The target was the anti-sigma B factor antagonist from Bacillaceae.

Target sequence: MLEINSTSVADKSMTVFLSGYIDITTASILTTYVEQLDELHHKTLSLNFKDVSFIDSTGIGAILKIIFSSQDQDFEVKLEEMSTELKDILEMVGVFRILEAVQRD

Starting minibinder sequence: SIEREVAEHLRAFIDTAKQILEYGGEEAAEELKALAKIAVATMRRYFKENPGDLSEEEVREEMRRLAPEEFEEFERLLQ

Backbone model:
Amino acid sequence: MLEINSTSVADKSMTVFLSGYIDITTASILTTYVEQLDELHHKTLSLNFKDVSFIDSTGIGAILKIIFSSQDQDFEVKLEEMSTELKDILEMVGVFRILEAVQRD
Amino acid sequence: SIEREVAEHLRAFIDTAKQILEYGGEEAAEELKALAKIAVATMRRYFKENPGDLSEEEVREEMRRLAPEEFEEFERLLQ
């Protein structure tokens, strides 16, 4: 199960709080939620992983889709409050390297 | 069905792997191996109650049996 809540921190940023599992049953919930956040142009979208307990290859794909869409729609993505285990997983599959490369342009 | 669920998990791996390869090219081999370990661990948890607590090799064998076409592509991407 995945629960999603969001809040505007300032006019230029939004934080999306993720709770639960990001897997084949929930990945589309995450991508659809972000797609429905209109007006991210020139803003920062922070994905907060504090309460995320599980991710699989589908969940990683959803994160990558958001990162690639940030290039198309000209917004910045931050990945925040990841557990050590989650951070290690994302580093091993190259997500941070991809994020840095996308946002350098 | 279990066959369909295994195929869907393998398809998800394949789609994510193609995204990583598109960005990193052939230099992404270690990233794909890491992603494959995650996919196998996911299926191991899925199989925990049926057929049981399988070794990593047994999970791969079960995936091959249940979704042979998708498993063939899974293996091809890791070569």
């Amino acid at each position: 199960m995945l629960e999603i809540n969001s809040t505007s921190v300032a006019d230029k940023s939004m934080t999306v709080f993720l709770s639960g599992y990001i897997d084949i049953t929930t990945a589309s919930i995450l991508t659809t939620y972000v797609e429905q956040l209109d007006e991210l142009h020139h803003k920062t979208l922070s994905l907060n992983f504090k309460d995320v307990s599980f991710i699989d290859s589908t969940g990683i794909g959803a994160i990558l889709k958001i990162i690639f869409s940030s290039q198309d729609q000209d917004f910045e993505v931050k990945l925040e409050e990841m557990s050590t285990e989650l951070k290690d997983i994302l580093e091993m599959v190259g997500v941070f390297r991809i994020l840095e490369a996308v946002q350098r342009d | 069905s279990i066959e369909r669920e295994v195929a869907e998990h393998l398809r998800a791996f394949i789609d994510t792997a193609k995204q990583i390869l598109e960005y990193g090219g052939e230099e992404a081999a270690e990233e794909l191996k890491a992603l494959a370990k995650i996919a196998v661990a996911t299926m191991r948890r899925y199989f925990k109650e049926n057929p049981g607590d399988l070794s990593e090799e047994e999970v791969r064998e079960e995936m091959r049996r249940l979704a042979p076409e998708e498993f063939e592509e899974f293996e091809r991407l890791l070569q």

Nothing here was measured at the bench: the structures and all effects on binding were computed predictions.

## Round 1: G24L and E31A

Carrying G24L and E31A, the binder was predicted to bind better than the starting design. On its first helix, G24 had made no steady contact, whereas leucine reached the target's I98. On its second helix, A31 kept the contact with target V93 but gave up a salt bridge to R97, which the binder's E27 took over. The added nonpolar contact may have helped, though the swaps came together. This became the current lead.

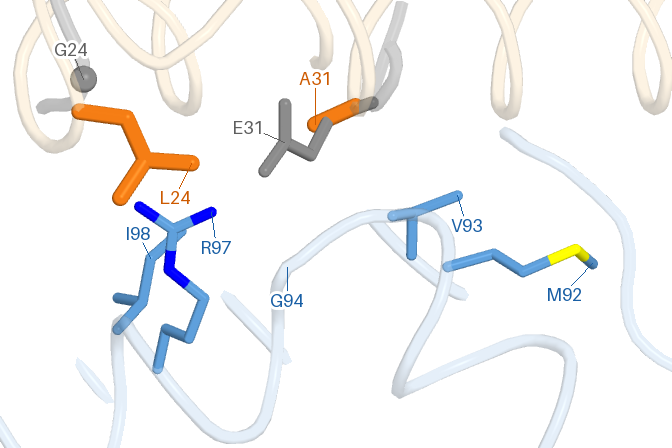
G24L and E31A beside target V93, R97 and I98, with old side chains in gray, new ones in orange and target residues in blue. Throughout, dashed lines are the polar contacts of just the one model drawn; the text goes by what most predictions agree on, which may be fewer bonds.

## Round 2: E27D, L35F and Y46F

Next came E27D, L35F and Y46F, and the predicted call was enhanced binding. All three sat on the second helix. F35 put a larger side chain against the same target residues, S57, I60 and V93, while F46 newly met target I24. The shorter D27 only grazed target R97. Fuller hydrophobic contact plausibly outweighed the lost salt bridge, but no swap could be credited alone. All three were carried forward.

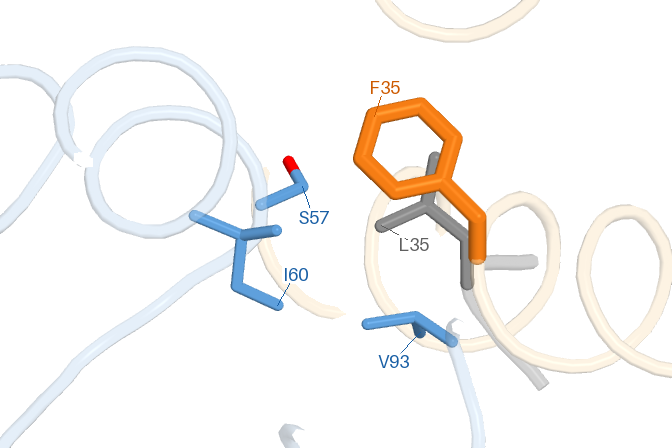
L35F beside target S57, I60 and V93.

## Round 3: L21A

So, the L21A variant versus the current lead: they were predicted to bind about the same. Neither leucine nor alanine at this first-helix position made steady contact with the target, which probably explained the indifference. The lead kept L21.

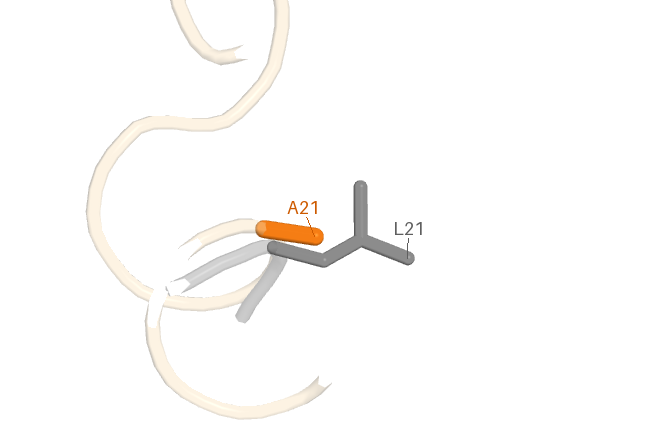
L21A, with no target residue near enough to be drawn.

## Round 4: Y23H

On the matter of Y23H, predicted binding was essentially unaffected. The first-helix tyrosine had rested against target F68, I98 and V102 and hydrogen-bonded to Q71. Histidine held on to F68 and I98 only, so a smaller polar ring seemed to be enough here. The swap was not kept.

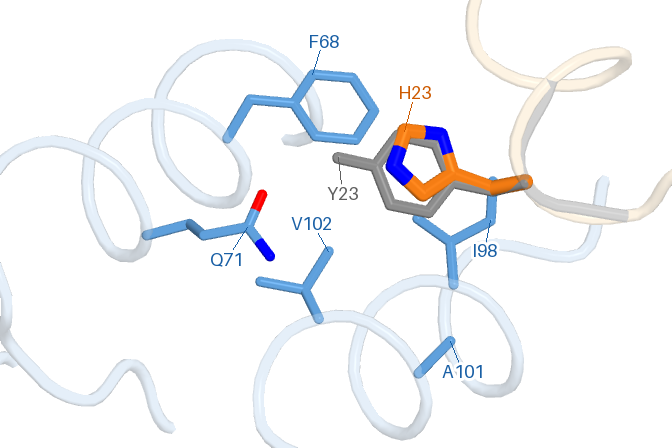
Y23H beside target F68, Q71, I98 and V102.

## Round 5: Q19A

The next entry, Q19A, was a predicted improvement on the current lead. Both glutamine and alanine touched target F68 from the first helix, and the neighbouring binder I20 actually lost contact with target L64 and I98. The contacts did not explain the gain, although alanine favors helices and may have suited an aromatic neighbour better than a polar amide did. A19 joined the lead.

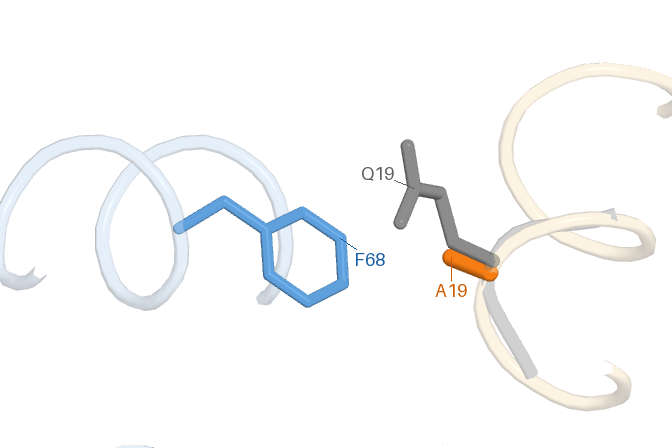
Q19A beside target F68.

## Round 6: Y23R, E30N and A39Q

Carrying Y23R, E30N and A39Q, the binder was expected to bind far worse than the current lead. R23 kept target F68 and the hydrogen bond to Q71 but lost I98 and V102. Position 30 still only brushed target M92. Q39 gained a hydrogen bond to target S57, while binder F13, I38 and T42 lost contact with target S57, D56 and I24, respectively. Either lost hydrophobic cover or crowding near S57 could have been responsible. None of the swaps was kept.

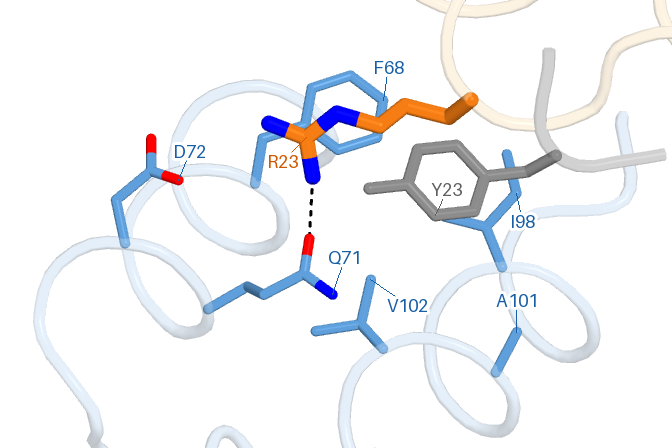
Y23R beside target F68, Q71, I98 and V102.

## Round 7: F35R

For F35R, the predicted call was greatly reduced binding. Phenylalanine had nestled against target S57, I60 and V93. Arginine kept V93 and reached L64, but lost S57 and I60. This single swap suggested that the largely nonpolar patch was a poor home for a charged group, which is costly to take out of water. F35 stayed.

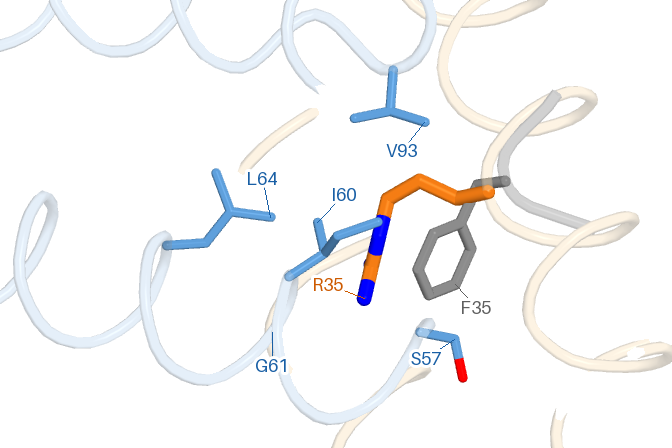
F35R beside target S57, I60, L64 and V93.

## Round 8: L24G, A29E and V40A

So, the variant with L24G, A29E and V40A versus the current lead: it was modelled as binding more weakly. L24 had lain against target R97 and I98, whereas glycine scarcely reached R97. Binder positions 29 and 40 made no steady target contact before or after. Losing leucine was the most visible change, but effects on the binder's own helices could also have mattered. The lead was unchanged.

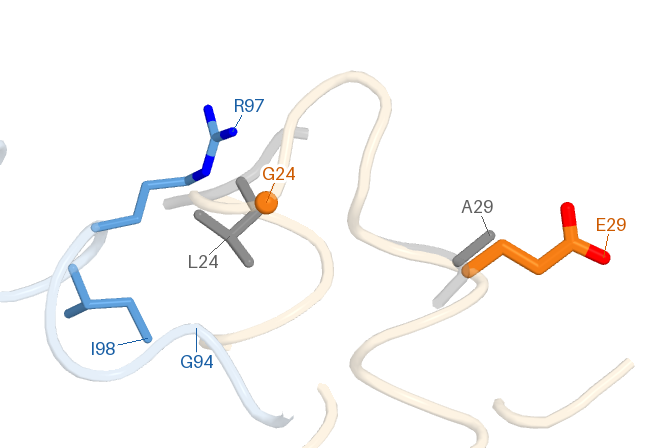
L24G and A29E, with target G94, R97 and I98.

## Round 9: Y23V, F35Q and F46T

As for Y23V, F35Q and F46T, predicted binding suffered badly. V23 kept target F68 and V102 but lost I98 and the hydrogen bond to Q71. Q35 held only target V93, and T46 no longer engaged target I24. Replacing three aromatic rings with smaller or more polar side chains probably stripped away too much hydrophobic contact, though the blame could not be divided. All three were dropped.

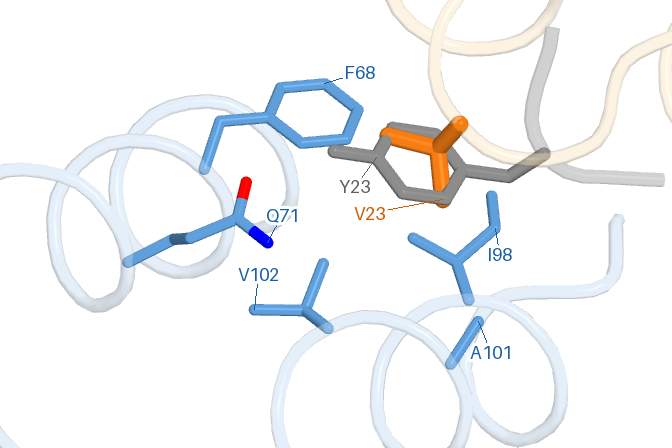
Y23V beside target F68, Q71, I98 and V102.

## Round 10: L24P

The L24P entry showed no real change from the current lead in predicted binding. Proline gave up target I98 and only skimmed R97. Meanwhile, binder F13 picked up target T58, and binder Y23 exchanged its bond to Q71 for contact with A101. Those shifts may have compensated, and leucine's contacts did not appear indispensable. The lead retained L24.

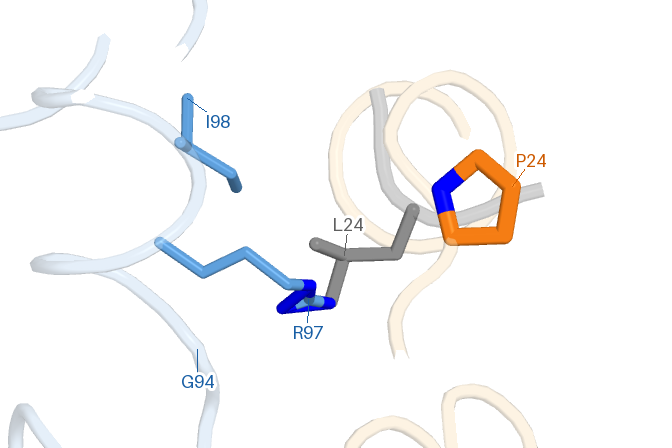
L24P beside target G94, R97 and I98.

## Round 11: A39V

Carrying A39V, the binder was predicted to bind better than the current lead. Valine, like alanine, only grazed target S57 from the second helix, so direct contact did not explain it. Elsewhere, binder F13, T16 and Y23 gained target T58, L64 and A101, respectively, while T16 lost G61 and Y23 lost its bond to Q71. A little extra bulk may have adjusted how the helices sat on the target. V39 was carried forward.

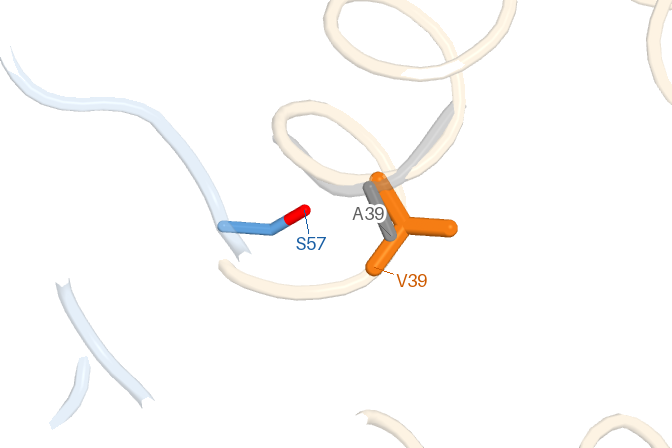
A39V beside target S57.

## Round 12: H9L

Then came H9L, and the predicted call was little or no effect on binding. Histidine and leucine both leaned on target I24 from the first helix. A more hydrophobic side chain apparently added nothing to that loop contact, and H9 stayed.

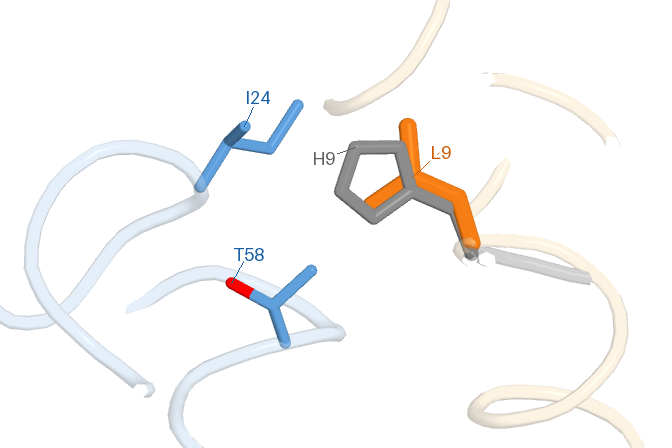
H9L beside target I24 and T58.

## Round 13: Y23F

So, the Y23F variant versus the current lead: its computed binding was weaker. Without the hydroxyl, the ring still met target F68, I98 and V102 but lost A101. Target R97 also lost its hydrogen bond to the backbone of binder L24 and its close fit against D27. Since histidine had been tolerated in an earlier lead, a ring with a polar group may have suited this site best. Y23 was retained.

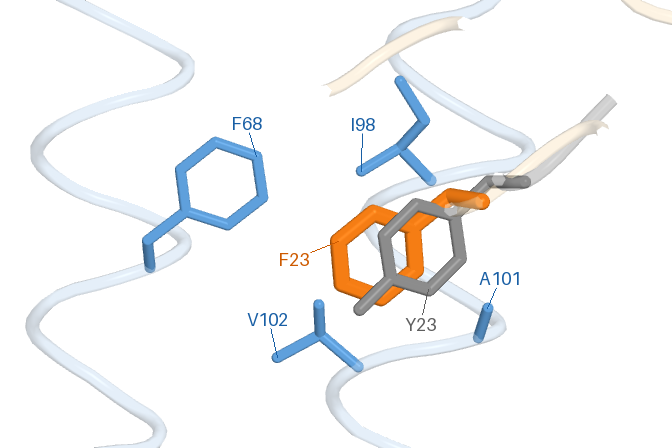
Y23F beside target F68, I98, A101 and V102.

## Round 14: F13H, A31S and R44K

On the matter of F13H, A31S and R44K, predicted binding suffered. H13, on the first helix, kept target S57 and T58 and added a hydrogen bond to S57. S31 stayed against target V93 and bonded to its backbone, while position 44 made no steady contact either way. The new bonds perhaps failed to repay the cost of burying polar groups, though no swap was tested alone. The lead stood.

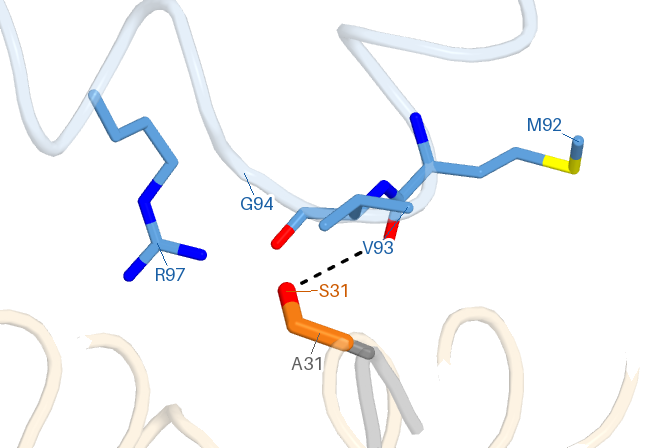
A31S beside target M92, V93, G94 and R97.

## Round 15: A34L

The A34L entry was, by prediction, about level with the current lead. Alanine had touched target M92 from the second helix, and leucine reached V93 as well. However, the binder's F35 lost V93, so one contact seemed simply to replace another. A34 stayed.

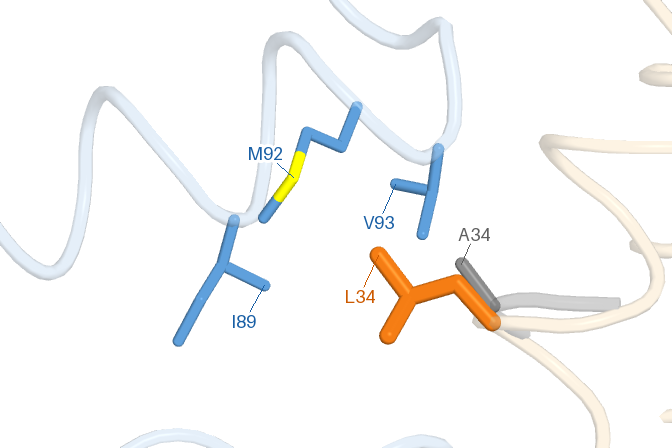
A34L beside target I89, M92 and V93.

## Round 16: V39L

Carrying V39L, the binder was expected to bind far worse than the current lead. Leucine pressed against target S57, which valine had only brushed, and binder F13 lost both S57 and T58. Something similar had happened in the variant containing Q39, suggesting that a longer side chain here displaced F13 from the target. The lead kept V39.

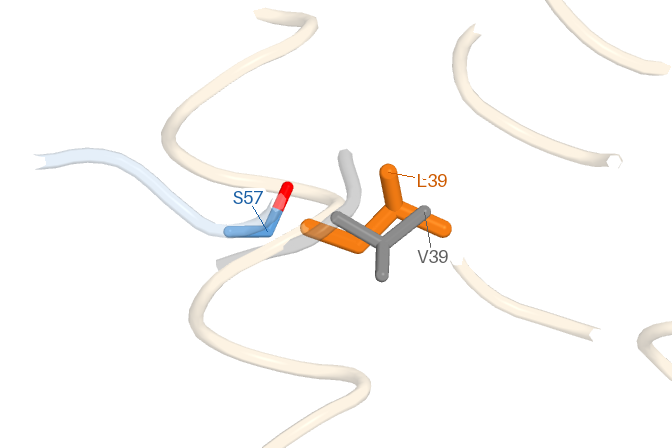
V39L beside target S57.

## Round 17: L24F

For L24F, the predicted call was sharply reduced binding. Phenylalanine touched target G94, R97 and I98, just as leucine did in the current lead, but its backbone no longer hydrogen-bonded to R97. Binder D27, which by now had a salt bridge with R97, lost that too. The rigid ring probably disturbed the polar arrangement around this arginine, and the swap was rejected.

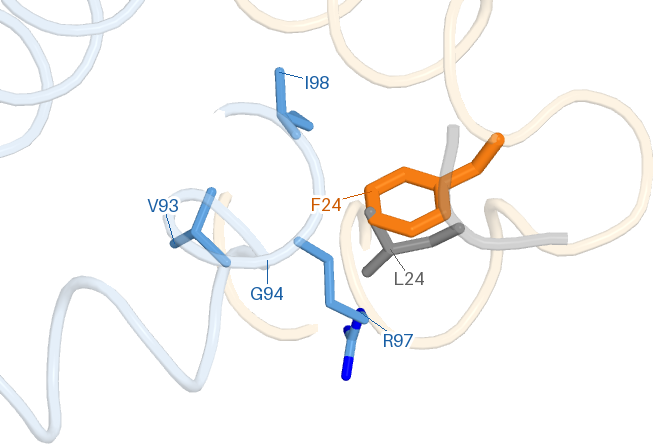
L24F beside target V93, G94, R97 and I98.

## What the predictions favored

The best design overall was the lead from round 11, carrying Q19A, G24L, E27D, E31A, L35F, A39V and Y46F. It was predicted to bind far better than the start, and its interface was modelled with confidence.

Final sequence: SIEREVAEHLRAFIDTAKAILEYLGEDAAEALKAFAKIVVATMRRFFKENPGDLSEEEVREEMRRLAPEEFEEFERLLQ

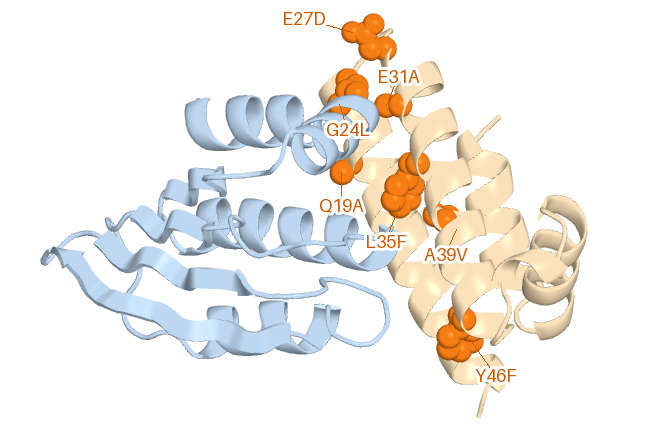
The whole final complex, with the target in pale blue, the binder in pale orange and side chains that differ from the start as orange spheres.

The predictions favored a largely hydrophobic face spread over two binder helices. F35 covered target S57, I60 and V93, and arginine in its place was very costly. Y23 covered target F68, I98, A101 and V102, where a ring with a polar group appeared to work best. Binder F13 lay against target S57 and T58, and F46 against target I24, though neither was changed alone. Binder I38, T42 and R45 met the target's stretch from F54 to I60, but their preferences went untested.

Around those residues, the predictions favored modest side chains: alanine at binder position 19, and valine at 39, where alanine did less well and leucine much worse. At 24, leucine was compatible with a backbone hydrogen bond and a D27 salt bridge to target R97, and proline was tolerated in an earlier lead. Leucine at 9 or 34 brought no predicted gain.

What the predictions argued against was charge at binder position 35, a long side chain at 39, phenylalanine at 23 or 24, and combinations that made the hydrophobic face more polar, even when they added hydrogen bonds.